# Mutating a minibinder against a DUF4440 protein

The binder covers a surface where helices, strands and loops of the target present aromatic and aliphatic side chains, interspersed with lysines and glutamates. The target is a DUF4440 domain-containing protein from Heligmosomidae, possibly represented here by a single domain. The binder has 91 residues and makes contact through three helices and their connecting loops.

Target sequence: METFYSSGNIDKLIEYYHPDAVSVDKGRNIAYGIQGIKQMYSKYFGAYGPTKFEVTDEKYQGTEDYLVLHCRCKMESKIQGAEDVRIVSIWKKHDGKWLVYHEEYSDAT

Starting binder: SKLQEALDAADDIIEEANEEEVDFDADSENLLYMYILVRAMAYLYSQGFEDSFEDFAEDIEDDAEDLAESFDGELKEKIEKLRDLARELLQ

Predicted structure:
């Protein structure tokens, strides 16, 4: 029962993504398209438990149709411990909505 | 300003989620995306990209409305405040 709500919520999360999106965990994995990204998140969402987040060092570049975001995300998971990642994401306007078109994660340390 | 109030509301949402130590799941990831959208909206406003600013504000209102249904208590109330602020920015 609870799993179905998590599945439904992951369907909402995936709506942030462009149909052709690619998500890269540098040196580890590449998730292609909606199906690949959904599978990637399904693996993460059970491994971390209670987690605190801090987003810092945001830098924006862009125009009316593309936005490039650089940031650092610090995570403190009760299960996995501390992680510190750098993120680059490209947002593209698609049918009047801003969607993640590309994202990359790398160790900030 | 209404934009600064929206930025503050987004900060309050993340602070509350962290204080409650919410699980890392689709709902909390959506909170983080919504927080990013608010900051992206502020950037677009500062650059004079009015059409893009309004598109982000619309996305934030819709996302906050939906996401508020996934939470209770203080966190829900703070998400609803952001929804209302985004709604006002579109007026």
């Amino acid at each position: 029962m609870e799993t179905f709500y998590s599945s439904g919520n992951i369907d909402k999360l995936i709506e942030y993504y462009h149909p052709d999106a690619v998500s890269v965990d540098k040196g580890r994995n590449i998730a292609y398209g909606i199906q690949g990204i959904k599978q990637m998140y399904s693996k993460y969402f059970g491994a971390y438990g209670p987690t605190k987040f801090e987003v810092t060092d945001e830098k924006y570049q862009g125009t009316e149709d593309y936005l490039v975001l650089h940031c650092r995300c610090k995570m403190e998971s009760k299960i996995q411990g501390a992680e510190d990642v750098r993120i680059v994401s490209i947002w593209k306007k698609h049918d009047g909505k801003w969607l993640v078109y590309h994202e990359e994660y790398s160790d900030a340390t | 300003s209404k934009l600064q109030e929206a930025l503050d509301a987004a900060d309050d949402i993340i602070e509350e989620a962290n204080e409650e130590e919410v699980d890392f799941d689709a709902d909390s990831e959506n909170l983080l995306y919504m927080y990013i959208l608010v900051r992206a909206m502020a950037y677009l406003y500062s650059q004079g990209f009015e059409d893009s600013f309004e598109d982000f504000a619309e996305d934030i209102e819709d996302d906050a409305e939906d996401l508020a249904e996934s939470f209770d208590g203080e966190l829900k109330e703070k998400i609803e405040k952001l929804r209302d602020l985004a709604r006002e920015l579109l007026q």

All structures and changes in binding described here come from computation, not measurement. Each step mutates the best design so far and is compared with it.

## Y33->K

Y33->K is predicted to destabilize the complex severely. In the binder's second helix, Y33 lies among target L13, Y16, Y17, W91 and V100 and hydrogen-bonds to Y17, Y41 and E103. The lysine variant cannot be placed reliably, perhaps because these greasy surroundings suit a charge poorly. Tyrosine stays.

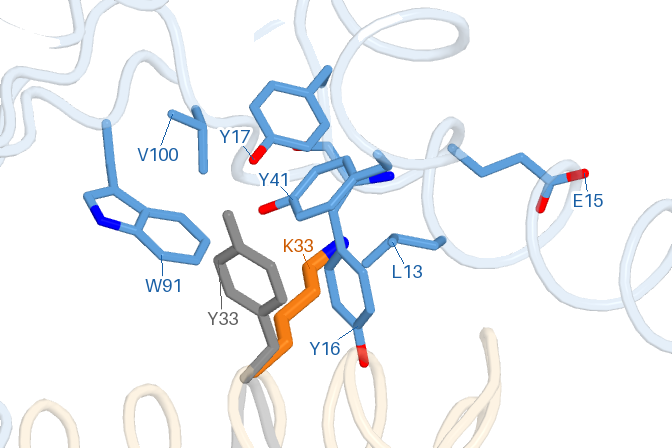
Y33->K overlaid on the earlier pose, with the old side chain gray, the new one orange and target residues, including Y16, Y17 and W91, blue. In every panel, a dashed line is a polar contact in that particular model; a bond that most other predictions lack is treated as absent in the text.

## F56->M

The predicted effect of F56->M, in the third helix, is positive. Both side chains touch target W98, but binder L44 now reaches L67 and W98, and S28 meets target F53. Flexible methionine may let the helices settle more snugly. It is carried forward.

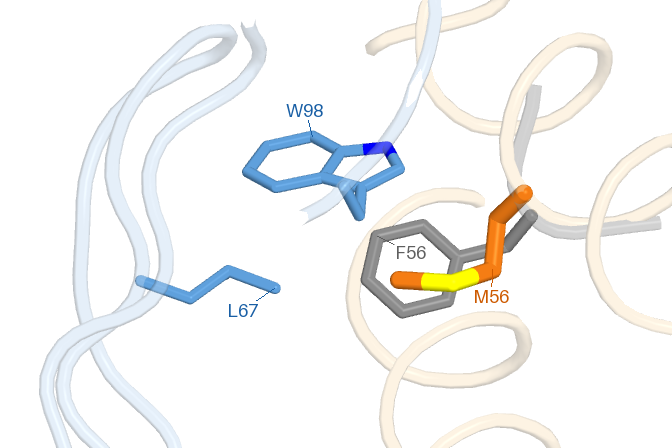
F56->M beside target L67 and W98.

## D25->N

D25->N is expected to enhance affinity and is kept. The loop aspartate only grazes target F45, whereas asparagine hydrogen-bonds to the backbone of S6 and rests against S7 and G8. An amide can donate a hydrogen bond, which plausibly suits this exposed backbone.

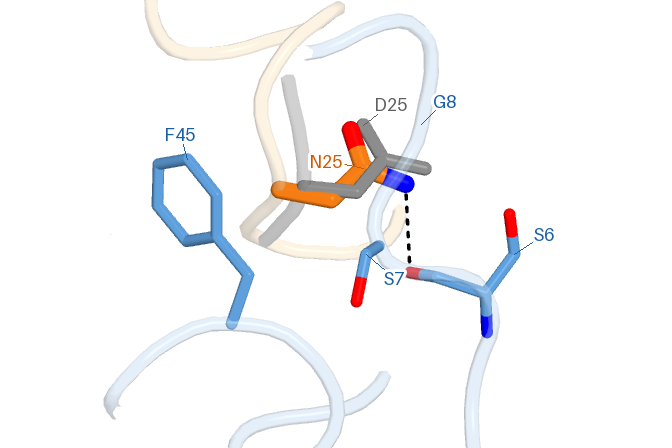
D25->N with target S6, S7, G8 and F45.

## L44->W

For L44->W, in the second helix, the predicted effect is negative. Tryptophan retains leucine's contacts with target L67 and W98 and adds G62 and Y66, but may be too bulky to sit comfortably. Leucine remains.

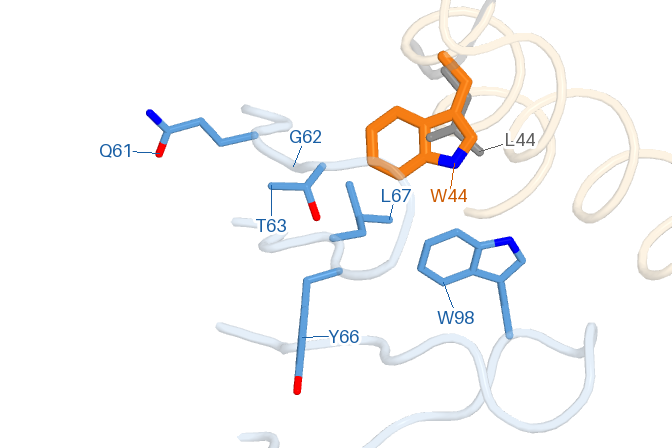
L44->W among target G62, Y66, L67 and W98.

## M56->Y

M56->Y is expected to reduce affinity sharply and is discarded. Tyrosine still touches target W98, but the distant bond from binder N25 to target S6 disappears. Since phenylalanine also trails methionine, a rigid ring may shift how the binder sits.

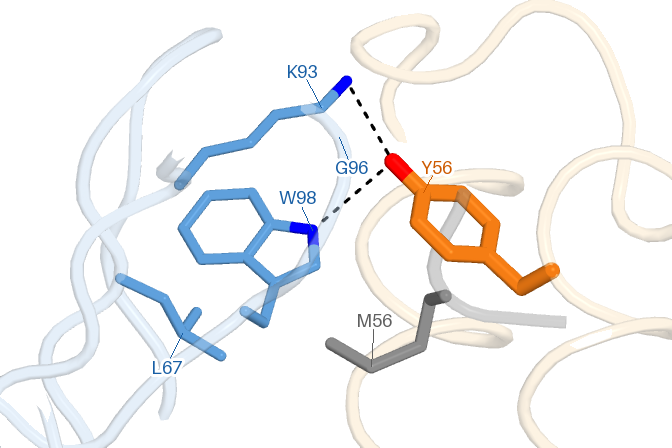
M56->Y near target K93 and W98.

## E29->R

E29->R leaves predicted affinity about the same. Early in the second helix, arginine preserves glutamate's contacts with target L13, F45 and Y41, adding a hydrogen bond to Y105 and a salt bridge to E103. The cost of shedding water may offset these gains, and glutamate stays.

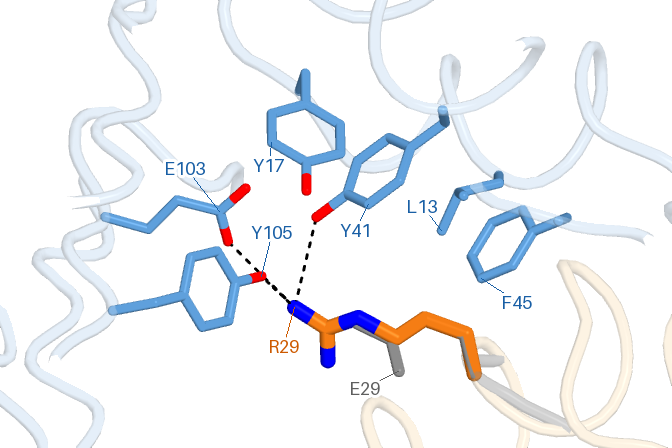
E29->R with target Y41, E103 and Y105.

## E29->Q + Y33->F + D59->Q

Together, E29->Q + Y33->F + D59->Q are predicted to stabilize the complex, and all are adopted. Q29 lies against target L13 and Y41, giving up the hydrogen bond to Y41. F33 loses the hydroxyl's bonds to Y17 and E103 but keeps the ring's contacts and regains V100. In the third helix, Q59 still bonds to the backbone of target W98 and now also leans against that residue.

Less polarity on a hydrophobic surface may help, though no single mutation can be credited.

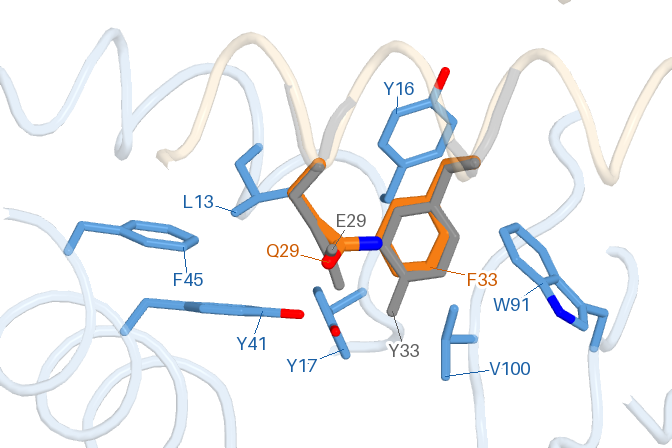
Y33->F + E29->Q among target L13, Y16, Y17, Y41 and W91.

## D55->S

The predicted effect of D55->S is neutral. This third-helix position trades a salt bridge with target K93 for a hydrogen bond to W98, apparently an even exchange. Aspartate is retained.

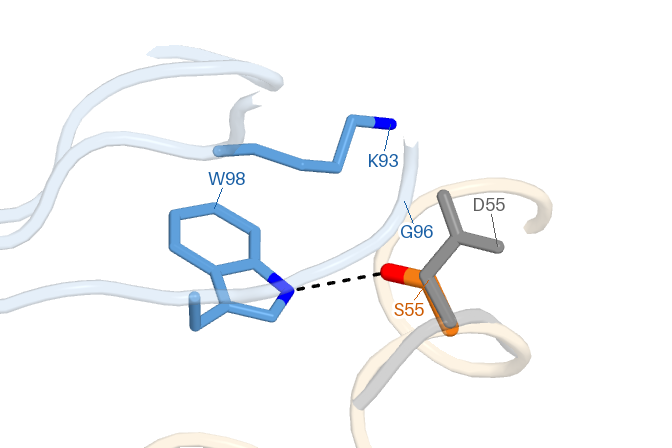
D55->S near target K93, G96 and W98.

## N30->W + F33->M + M56->E

N30->W + F33->M + M56->E is predicted to destabilize the complex, so the set is dropped. W30 adds target K12 to asparagine's contacts with L13 and Y16, while M33 loses L13. E56 forms a salt bridge with target K93 and a hydrogen bond to W98. Losing a ring or placing a charge against tryptophan could be costly, but the effects cannot be separated.

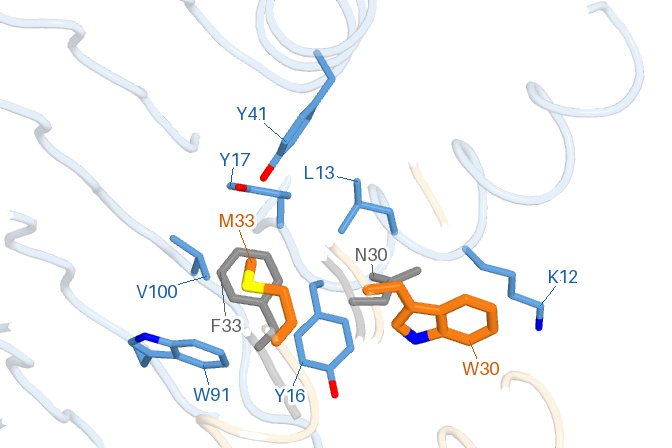
F33->M + N30->W beside target K12, L13, Y16 and W91.

## D63->K

Little change in affinity is expected from D63->K, in the third helix. Lysine gives up a hydrogen bond to target Y16 and pairs with E15, while binder N30 picks up a bond to Y16. Either charge seems acceptable, and aspartate stays.

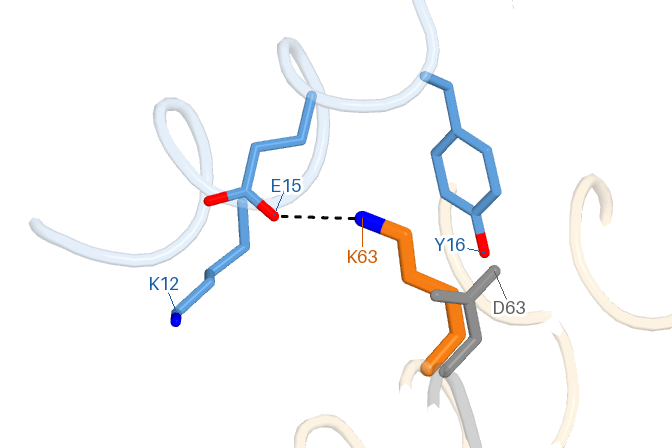
D63->K with target K12, E15 and Y16.

## L32->D

L32->D has a strongly negative predicted effect and is rejected. From the second helix, leucine covers target F53, which aspartate hardly reaches. Binder N18 and E21 also lose hold of target K52. A short, charged side chain probably cannot replace this hydrophobic cover.

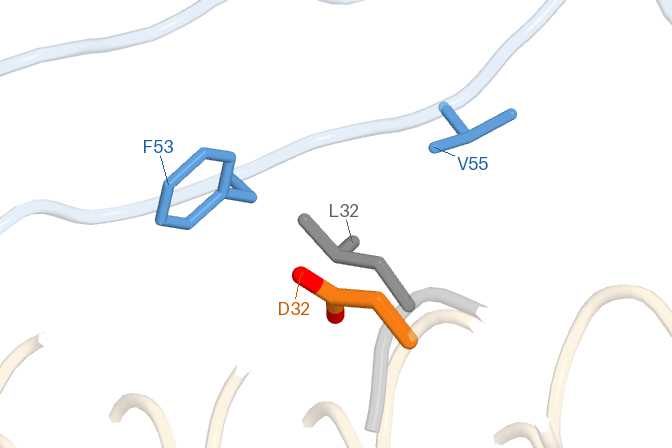
L32->D facing target F53 and V55.

## Y43->W

Y43->W is predicted to leave the complex about as stable. Both rings, late in the second helix, lie against target Y60, Q61 and L67. Tryptophan touches G62 but loses tyrosine's bond to its backbone. Either aromatic seems to serve, and tyrosine remains.

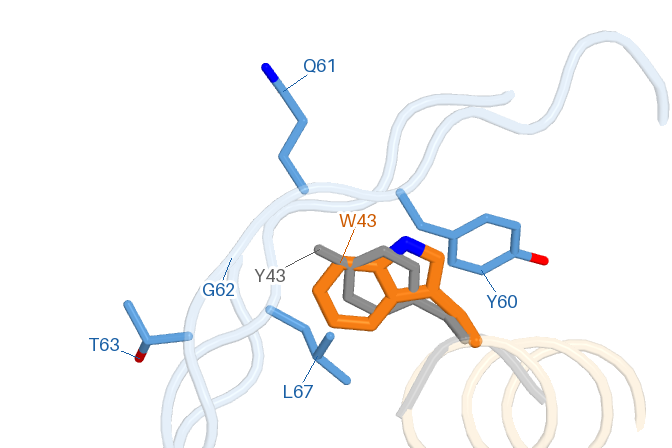
Y43->W against target Y60, Q61, G62 and L67.

## S52->A

With S52->A, in the third helix, expected affinity hardly moves. Serine's side-chain bonds to target E64 and K93 go, but alanine stays against E64 and W98 and bonds to both through its backbone. The hydroxyl appears dispensable, though the mutation is not adopted.

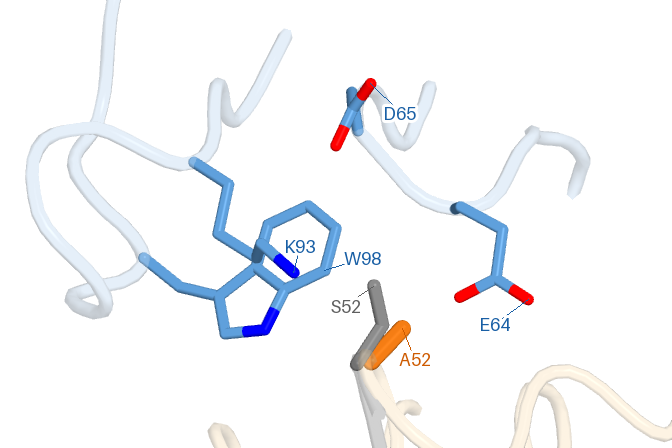
S52->A near target E64, K93 and W98.

## Y35->R

Y35->R, in the second helix, has no clear predicted effect. Tyrosine touches target V55 and hydrogen-bonds to E58, whereas arginine offers only a salt bridge to E58. The two arrangements seem comparable, and tyrosine stays.

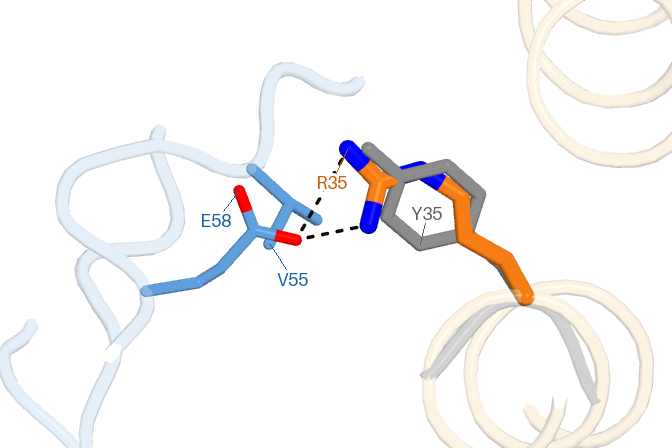
Y35->R beside target V55 and E58.

## R39->K

R39->K, one turn further along, is expected to leave affinity essentially unchanged. Lysine keeps contact with target Y60 but loses the salt bridge to E58, suggesting that this pairing contributes little. Arginine is retained.

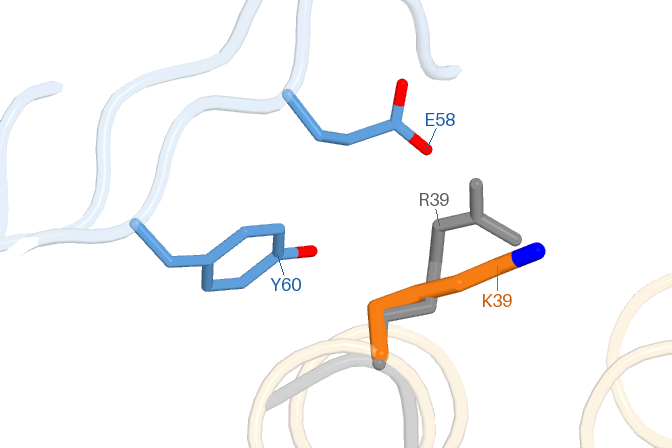
R39->K with target E58 and Y60.

## N18->P

N18->P is expected to reduce affinity and is set aside. In the first helix, asparagine rests against target K52 and F53 and bonds to the F53 backbone. Proline makes only faint contact, and binder E21 loses its salt bridge to K52. Proline cannot donate a hydrogen bond and may also distort the helix.

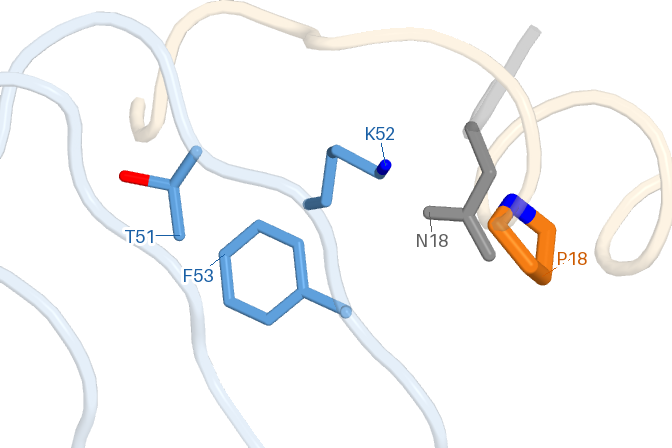
N18->P next to target T51, K52 and F53.

## D23->P

For D23->P, the predicted effect is negligible. Both residues touch target G49, and this loop position presumably accommodates proline more readily than a helix does. Aspartate stays.

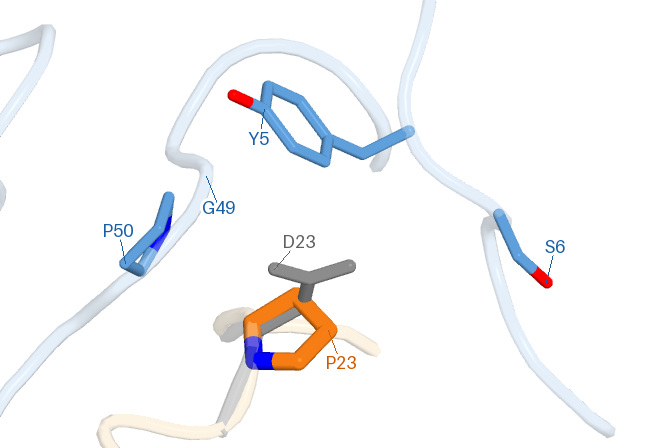
D23->P near target G49 and P50.

## Y35->R + Y43->W + F49->R

Y35->R + Y43->W + F49->R is predicted to make little difference to stability and is not kept. R35 and W43 make the same contacts as they do singly. In the loop before the third helix, R49 preserves phenylalanine's contacts with target T63 and E64 and adds a salt bridge to E64. The added charge pairs bring no evident net gain.

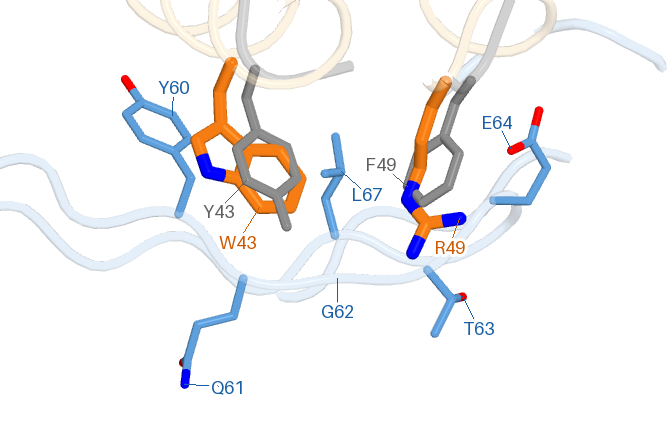
Y43->W + F49->R along target Y60, T63, E64 and L67.

## The resulting design

The best design overall carries D25->N + E29->Q + Y33->F + M56 in place of F56 + D59->Q. Its interface is modelled with confidence, and its predicted affinity is far better than that of the starting binder.

Final binder: SKLQEALDAADDIIEEANEEEVDFNADSQNLLFMYILVRAMAYLYSQGFEDSFEDMAEQIEDDAEDLAESFDGELKEKIEKLRDLARELLQ

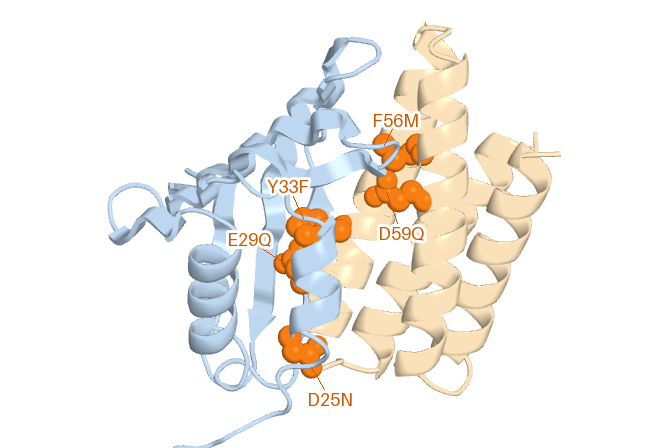
The final complex, with the target pale blue, the binder pale orange and the side chains that differ from the start as orange spheres.

## What this target wants

The predictions favor hydrophobic anchors of suitable shape. Binder position 33 suits an aromatic ring among target L13, Y16, Y17 and W91, with phenylalanine doing well alongside Q29 and Q59. Position 32 suits leucine over target F53. Beside target W98, the preferred residues are leucine at 44 and methionine at 56. Binder F24 also lies in an aromatic patch, though its importance is untested.

Among polar contacts, the predictions favor asparagines at binder positions 18 and 25, which bond to the target backbone at F53 and S6. Positions 23, 35, 39, 43, 52, 55 and 63 tolerate the replacements tried, and salt bridges can often be added or removed with little predicted effect.

The changes to avoid, on these predictions, are lysine at 33, aspartate at 32, tryptophan at 44, aromatic rings at 56 and proline at 18.